User: The target is the calcium/calmodulin-dependent protein kinase II association-domain domain-containing protein from Dyadobacter.

Target sequence: MKTSALILVGTLACLSCTDKANETASKEANLDNEKKAIYATIDNETKAFFNRDYNAWKATYAQTDYAFQAWSNRDGTFDSNVGWEDIDNLIGKYITDNPEKSHPKVERKNIKYKFYGDNVAYLTWDQFNSDRDEKNFHHSKEVRLMEKIDGQWKIVCVSAFWDYKNVIPGSRLPMIQKIAAESRGKDKI

Starting minibinder sequence: MSEPSEETRAALAASSFYGGGGAQDPAFERAVDDIRDQLEKEFPGVDPQDYYLDTIDELSAVLKAGKPLTPETVQEAYEKVVEKVRADLR

Modelled complex:
């Protein structure tokens, strides 16, 4: 009883601790996989747009009446597309009507993820897009709402806020990105 | 048959949705380069980088007015940038 019962009890306790540790590790790995899948959708949308791949671009969006894009323009006006039909009629038509590809460098920094259950995610990041020769970079603050539809992450809401008053020379980009990452606590300076 | 493509391109360029001023459209980027090259030739003592945002502003205004980027309309934008260069040199 004593030696055998102690071994059995210890084994059950170890299996219980191992099961809980394994459950936690599996949950963290699943979350990491979901973040990768969300990022892939976002990155595929951008690559498809610049490659003028309409079908690949279209596939990244929730094709619903609640899909949404909104942005501010250089001249101080604003625009939006409400619903997939409007997104497709403006951006989708641009892609099909303008077959010449472009290849900017696109860098995303400081990506934050917030999940609301298993099927909705909210993202923010800093984005830096080059011109054609990477001499100049443009900076935006990006927002996405994502929804998992039929097992695939889709873009629901897009907002992009470009800094129209500043441009970043390519030689200064690493410094500016470092400052942006560090400066959130520098309100005093 | 391509009438909608010019309107679509003008609206997207004016909206700056993907590239902060239409810099992601190849025709727009070529026009930016053309104006930079003209500035270098006409004003050799001037750094064209000081007028990069002005160049984007004037090209964006052409598209906002519903005009395509042609050699003629690019030249109209160039002359507006030159007005700023000459004002700065006085």

All structures and binding outcomes here are predictions, with no experimental measurements behind them.

Predict how the binder substitutions R9Q/P26D/E29M affect target engagement.

Model: Predicted engagement is far weaker, so the starting sequence remains the working design. Binder P26 rests against target E100 and S102, whereas D26 forms a salt bridge with target R132. Binder E29 used to lie against that arginine, but M29 only grazes the target, and position 9 has no steady contact either way. The pose shifts, costing binder G20 and Q24 their backbone hydrogen bonds. No single substitution can be blamed.

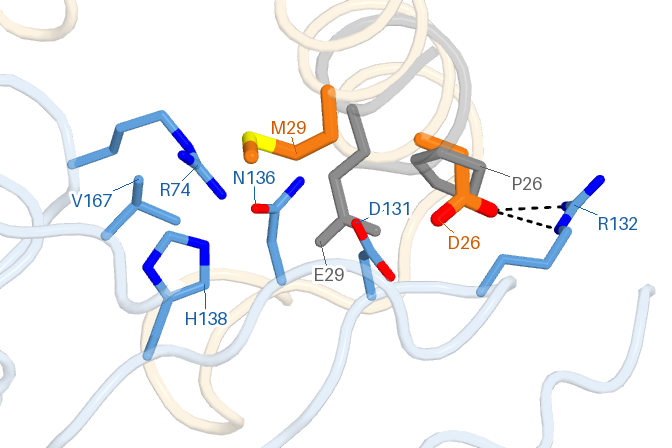
P26D/E29M near target R74, D131, R132 and H138, with the old binder laid onto the new pose, old side chains gray, new ones orange and target residues blue. In every panel, a dashed line is a polar contact in that particular model; the text goes by what most predictions agree on, which may be fewer bonds.

User: Compare the Y52W mutant with the working design: which is predicted to bind more tightly?

Model: The working design. In the binder's third helix, tryptophan still lies against target N136, H138 and V167, but it loses the tyrosine's hydrogen bond to H138. A larger ring apparently cannot make up for that bond.

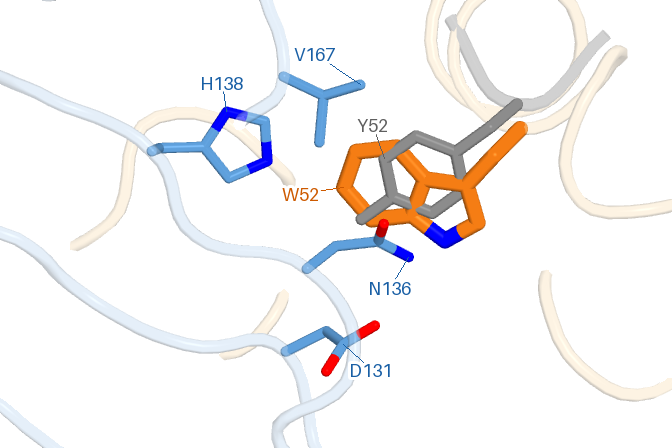
Y52W beside target N136, H138 and V167.

User: Statement: Q49H would impair recognition of the target. True?

Model: True, modelled recognition is impaired. Histidine preserves this third-helix position's hydrogen bond to target N136 and adds contact with target P169. However, binder G20 loses its backbone hydrogen bond to target R74, and binder L53 leaves target N166. Fitting the ring may disturb the interface elsewhere.

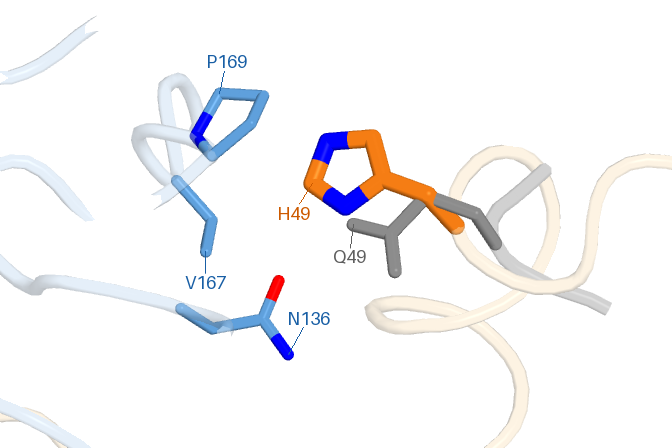
Q49H beside target N136, V167 and P169.

User: True or false: D25L/E29L/L53E would boost affinity for the target.

Model: False; predicted affinity falls sharply. Binder D25 hydrogen-bonds to target Y94, binder E29 leans on target R132, and binder L53 covers target N166 and V167. None of their replacements holds a steady contact, and binder Y52 also loses its hydrogen bond. Swapping charged and hydrophobic side chains probably mismatches these patches, though the effects cannot be separated.

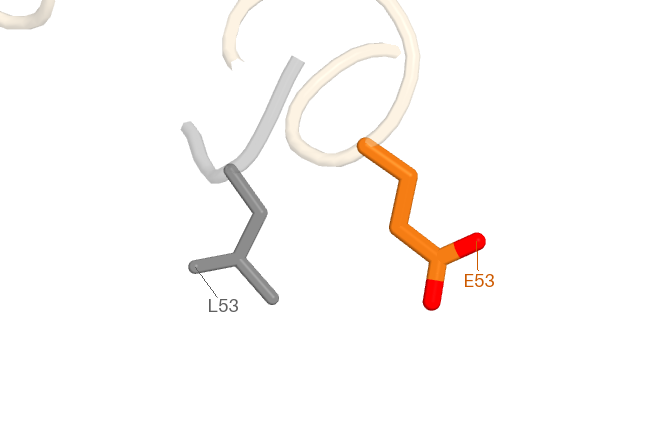
L53E, with the old binder laid onto the new pose and no target residue near enough to draw.

User: Would the I56L mutant bind better or worse than the working design?

Model: Better, by prediction, so I56L joins the working design. Both side chains sit against target R74 from the third helix, while binder A13 gains contact with target W71. Leucine branches farther from the backbone and generally suits helices better, which may help seat the binder. The local contacts alone do not explain the gain.

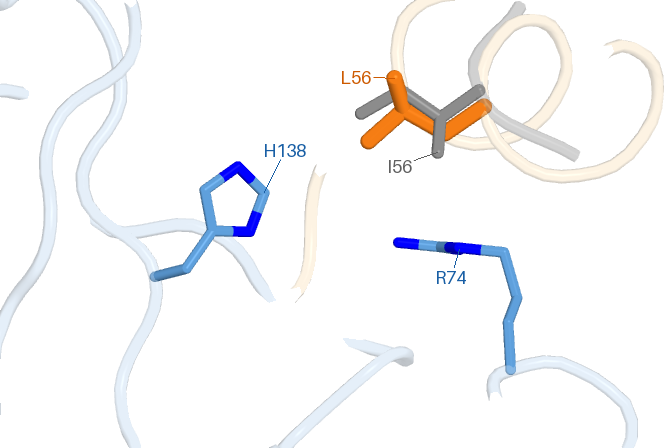
I56L beside target R74 and H138.

User: Predict the consequence of A23E for target engagement.

Model: Predicted engagement is about the same, and the working design keeps A23. This loop alanine already touches target D131. Glutamate retains that contact and adds a hydrogen bond to target H138, but placing an acid near D131 may cancel the benefit.

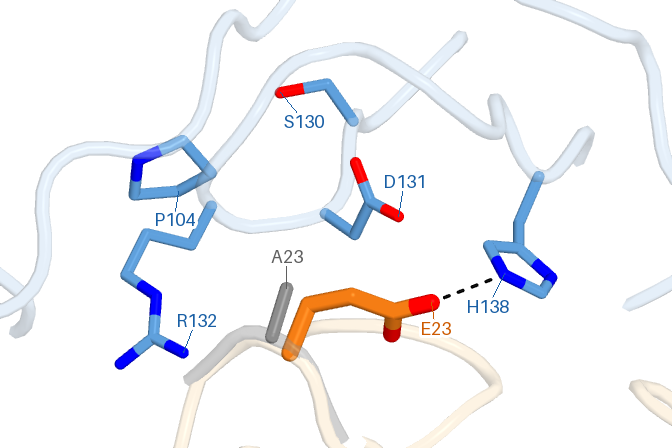
A23E near target D131 and H138.

User: Which should bind more tightly, the Y52N mutant or the working design?

Model: The working design, by a wide predicted margin. Asparagine only brushes target N136 and V167, and it loses both the tyrosine's packing and its hydrogen bond with target H138. Together with Y52W, this suggests that the site needs a broad ring and a well-placed polar group.

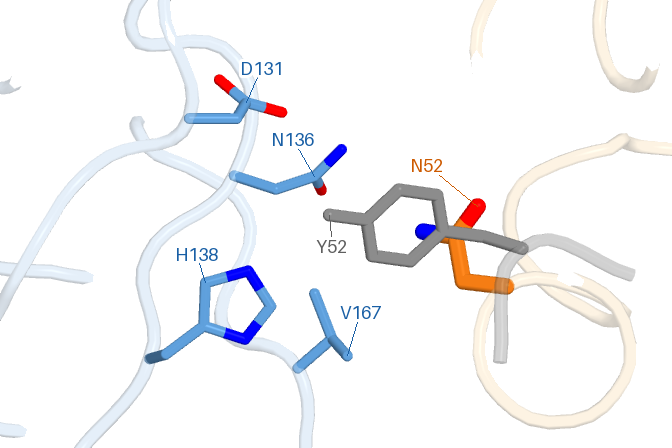
Y52N with target N136, H138 and V167.

User: Statement: S16Y/Q49A/Y52N would impair recognition. True?

Model: True, predicted recognition is severely impaired. The mutant has no reliably modelled binding position, so its contacts are unknown. In the working design, the backbone of binder S16 hydrogen-bonds to target W162, and binder Q49 bonds to target N136. Y52N is already damaging alone, so the parts played by the other substitutions remain unclear.

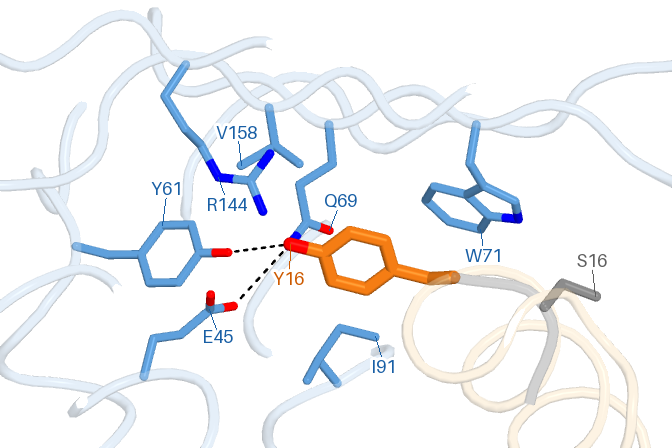
S16Y with target E45, Y61, Q69 and W71 among the residues drawn.

User: True or false: A11M/D25E/K64S would raise the binder's affinity.

Model: True, computed affinity goes up, and all three join I56L in the working design. In the first helix, M11 settles against target Y94, which alanine hardly reaches. In the loop, E25 keeps the hydrogen bond to Y94, lies against that residue and adds a salt bridge to target R52. In the third helix, S64 gives up the lysine's salt bridge to target D75 and hydrogen bond to target T77. Longer reach around Y94 plausibly outweighs that loss, but no substitution is isolated.

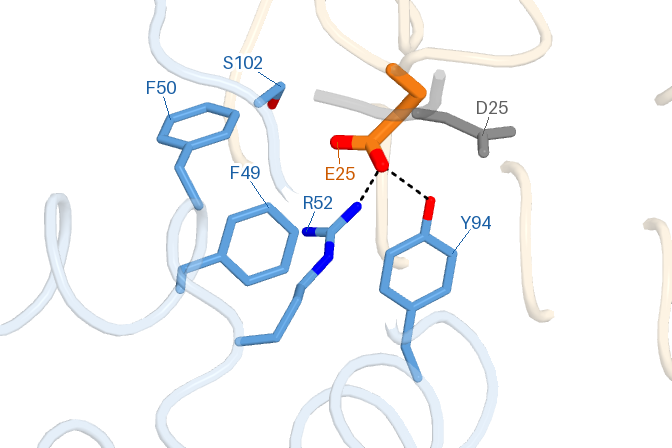
D25E near target F49, F50, R52 and Y94.

User: Would F17Y/Y18Q/E25D bind better or worse than the working design?

Model: Neither; predicted binding is about the same, so the working design stands. In the first helix, Y17 keeps the phenylalanine's contacts with target Q69 and W71 and adds hydrogen bonds to target E45 and Y61. Binder Q18 retains target E45, F49, F50 and N129, but exchanges W57 and I91 for T46. Binder D25 loses the salt bridge to target R52. The gains and losses may balance.

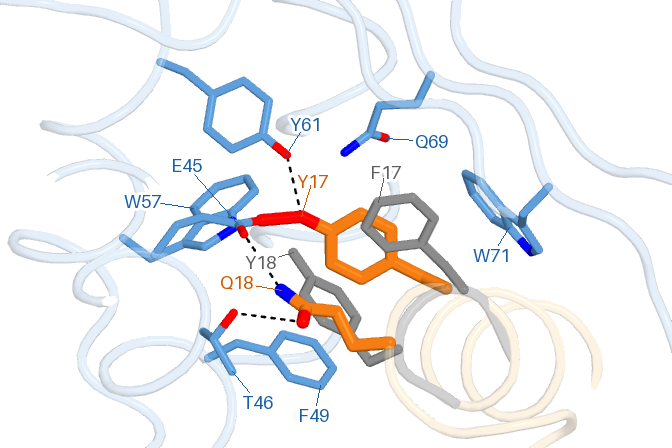
F17Y/Y18Q among target E45, T46, F49, W57, Y61 and W71.

User: What do you predict G19W/Y52L/D57W does to engagement?

Model: Engagement is expected to weaken. In the binder loop, W19 reaches target F49, F50, R52 and Y94, where glycine offers no side chain. But binder Q24 loses target F50 and S102, and binder E25 loses its salt bridge, which suggests crowding. In the third helix, L52 lacks the tyrosine's contact with target H138, and binder W57 lies against target R74 and D75 without the aspartate's salt bridge to R74. Any of these could contribute.

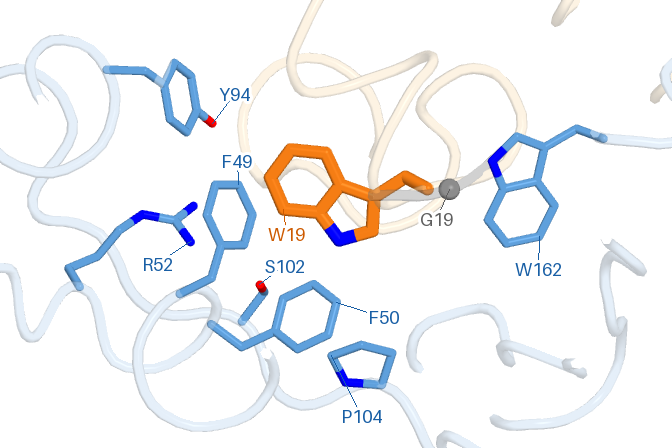
G19W near target F49, F50, R52 and Y94.

User: Compare L53W with the working design: which binds more tightly?

Model: The working design is predicted to. Binder L53 sits against target N166 and V167, whereas tryptophan meets target R74, H138 and Y164. The binder loop gains backbone hydrogen bonds, but G20 loses its bond to target R74 and E25 its salt bridge to target R52. The bulky ring seems to force a less favorable arrangement.

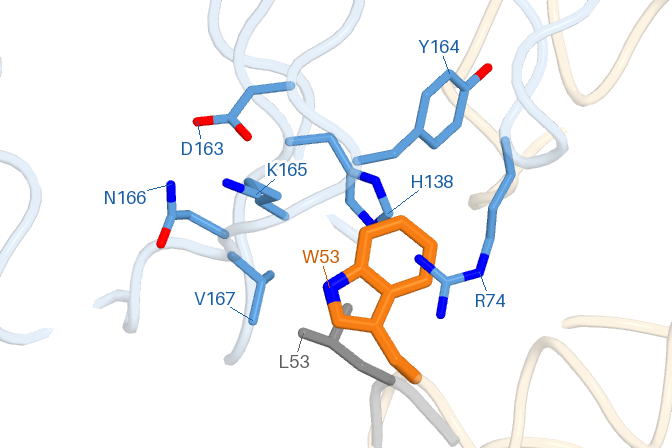
L53W among target R74, H138, Y164, N166 and V167.

User: Statement: F17Y/G21V/P26R would impair recognition. True?

Model: True, computed recognition is far poorer. No dependable bound arrangement emerges, so new contacts cannot explain it. Originally, binder F17 contacts target Q69, W71 and V158, binder G21 skims target Y164, and binder P26 meets target E100 and S102. Replacing a flexible glycine and a rigid proline could reshape the loop and the start of the second helix, but the cause is unresolved.

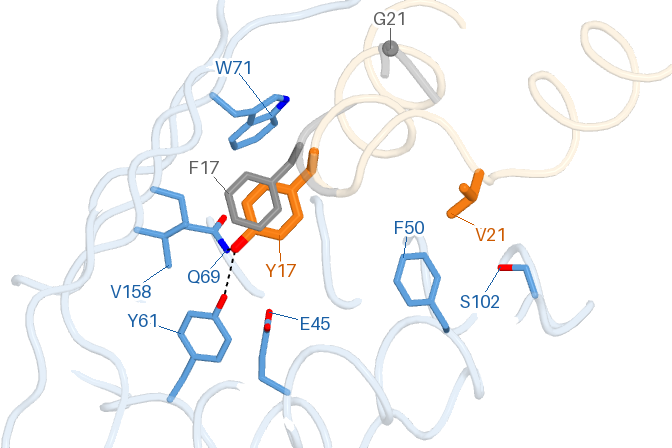
F17Y/G21V with target E45, F50, Y61, Q69 and W71.

User: True or false: R30H would boost affinity.

Model: False; predicted affinity stays about level, and R30 is kept. This second-helix position trades a salt bridge with target E100 for a hydrogen bond, while binder R9 gains a salt bridge to target D79. Either a hydrogen bond suffices here or the new pairing compensates.

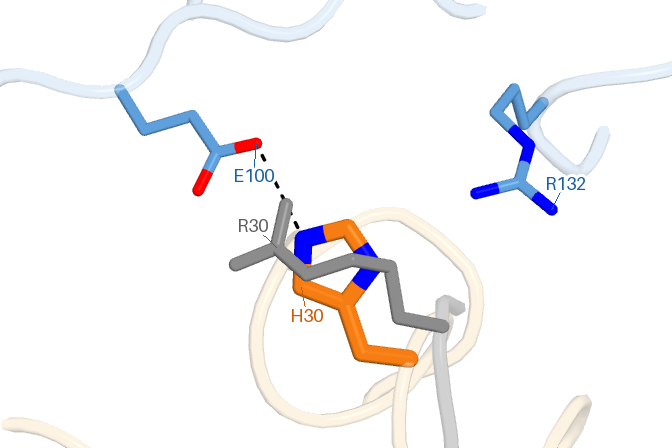
R30H beside target E100 and R132.

User: Would the F17A mutant bind better or worse than the working design?

Model: It is predicted to bind better, and F17A enters the working design. Alanine still touches target W71, but gives up the contacts with target Q69 and V158 and the backbone hydrogen bond to target W162. Those losses do not explain an improvement. Perhaps the ring fits with some strain, or alanine steadies the first helix.

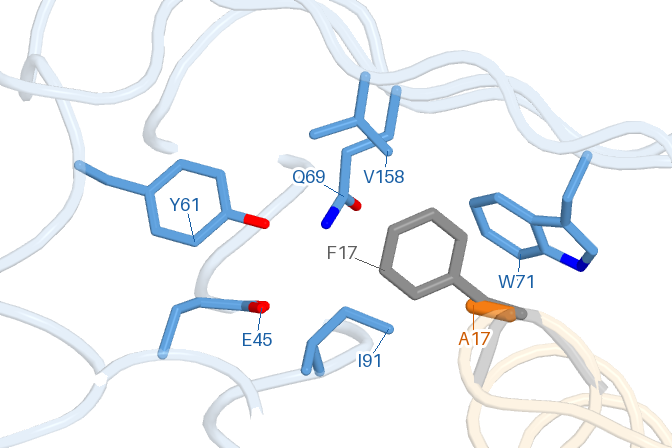
F17A near target Q69, W71 and V158.

User: Predict the consequence of S16F for target engagement.

Model: Modelled engagement is far weaker, so S16 stays. This first-helix serine now only skirts the target. Phenylalanine presses against target N73, R74 and Y164 and makes a backbone hydrogen bond to target W162. Its helix gains other contacts too, but binder A13 loses its backbone hydrogen bond to target W71. The added bulk may push the helix out of its preferred seat.

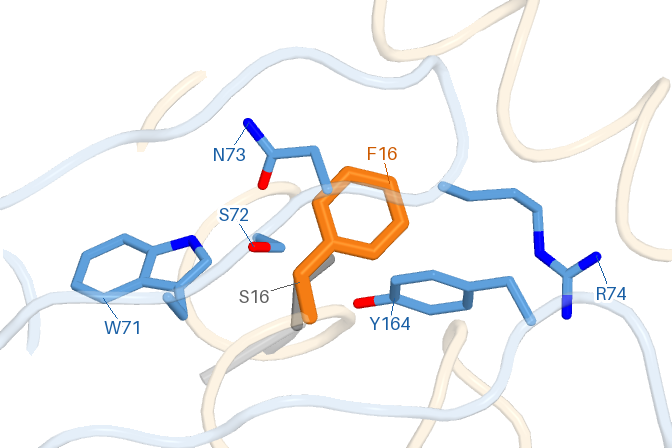
S16F beside target W71, N73, R74 and Y164.

User: Which design is best overall?

Model: The one carrying A11M/F17A/D25E/I56L/K64S. It is predicted to bind far better than the start, and its interface is modelled with confidence.

Final sequence: MSEPSEETRAMLAASSAYGGGGAQEPAFERAVDDIRDQLEKEFPGVDPQDYYLDTLDELSAVLSAGKPLTPETVQEAYEKVVEKVRADLR

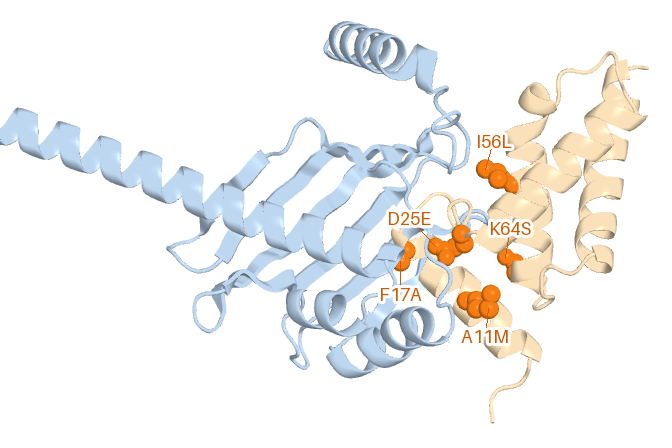
The whole final complex, with the target pale blue, the binder pale orange and the side chains of A11M/F17A/D25E/I56L/K64S as orange spheres.

User: What does this target want from a binder?

Model: In the first helix, the predictions favor small side chains at 16 and 17, near target W71. Binder Y18 lies against target F49, F50 and I91 and hydrogen-bonds to target E45 and W57, although glutamine is tolerated there in one combination. Around target Y94 and R52, they favor the longer binder residues M11 and E25, supported only as a set with S64.

In the third helix, the clearest preference is tyrosine at 52, which supplies both a ring and a hydrogen bond to target H138. Glutamine is favored at 49, and leucine at 53 and 56. The best design also keeps P26 and pairs binder R30, D33 and D57 with the opposite charges of target E100, R132 and R74, though histidine serves about as well at 30.

The predictions argue against aromatic bulk at 16 or 53, against replacing Y52, and against combinations that alter the loop glycines or P26. Added contact is no guarantee of better predicted binding, especially when existing hydrogen bonds and salt bridges are lost along the way.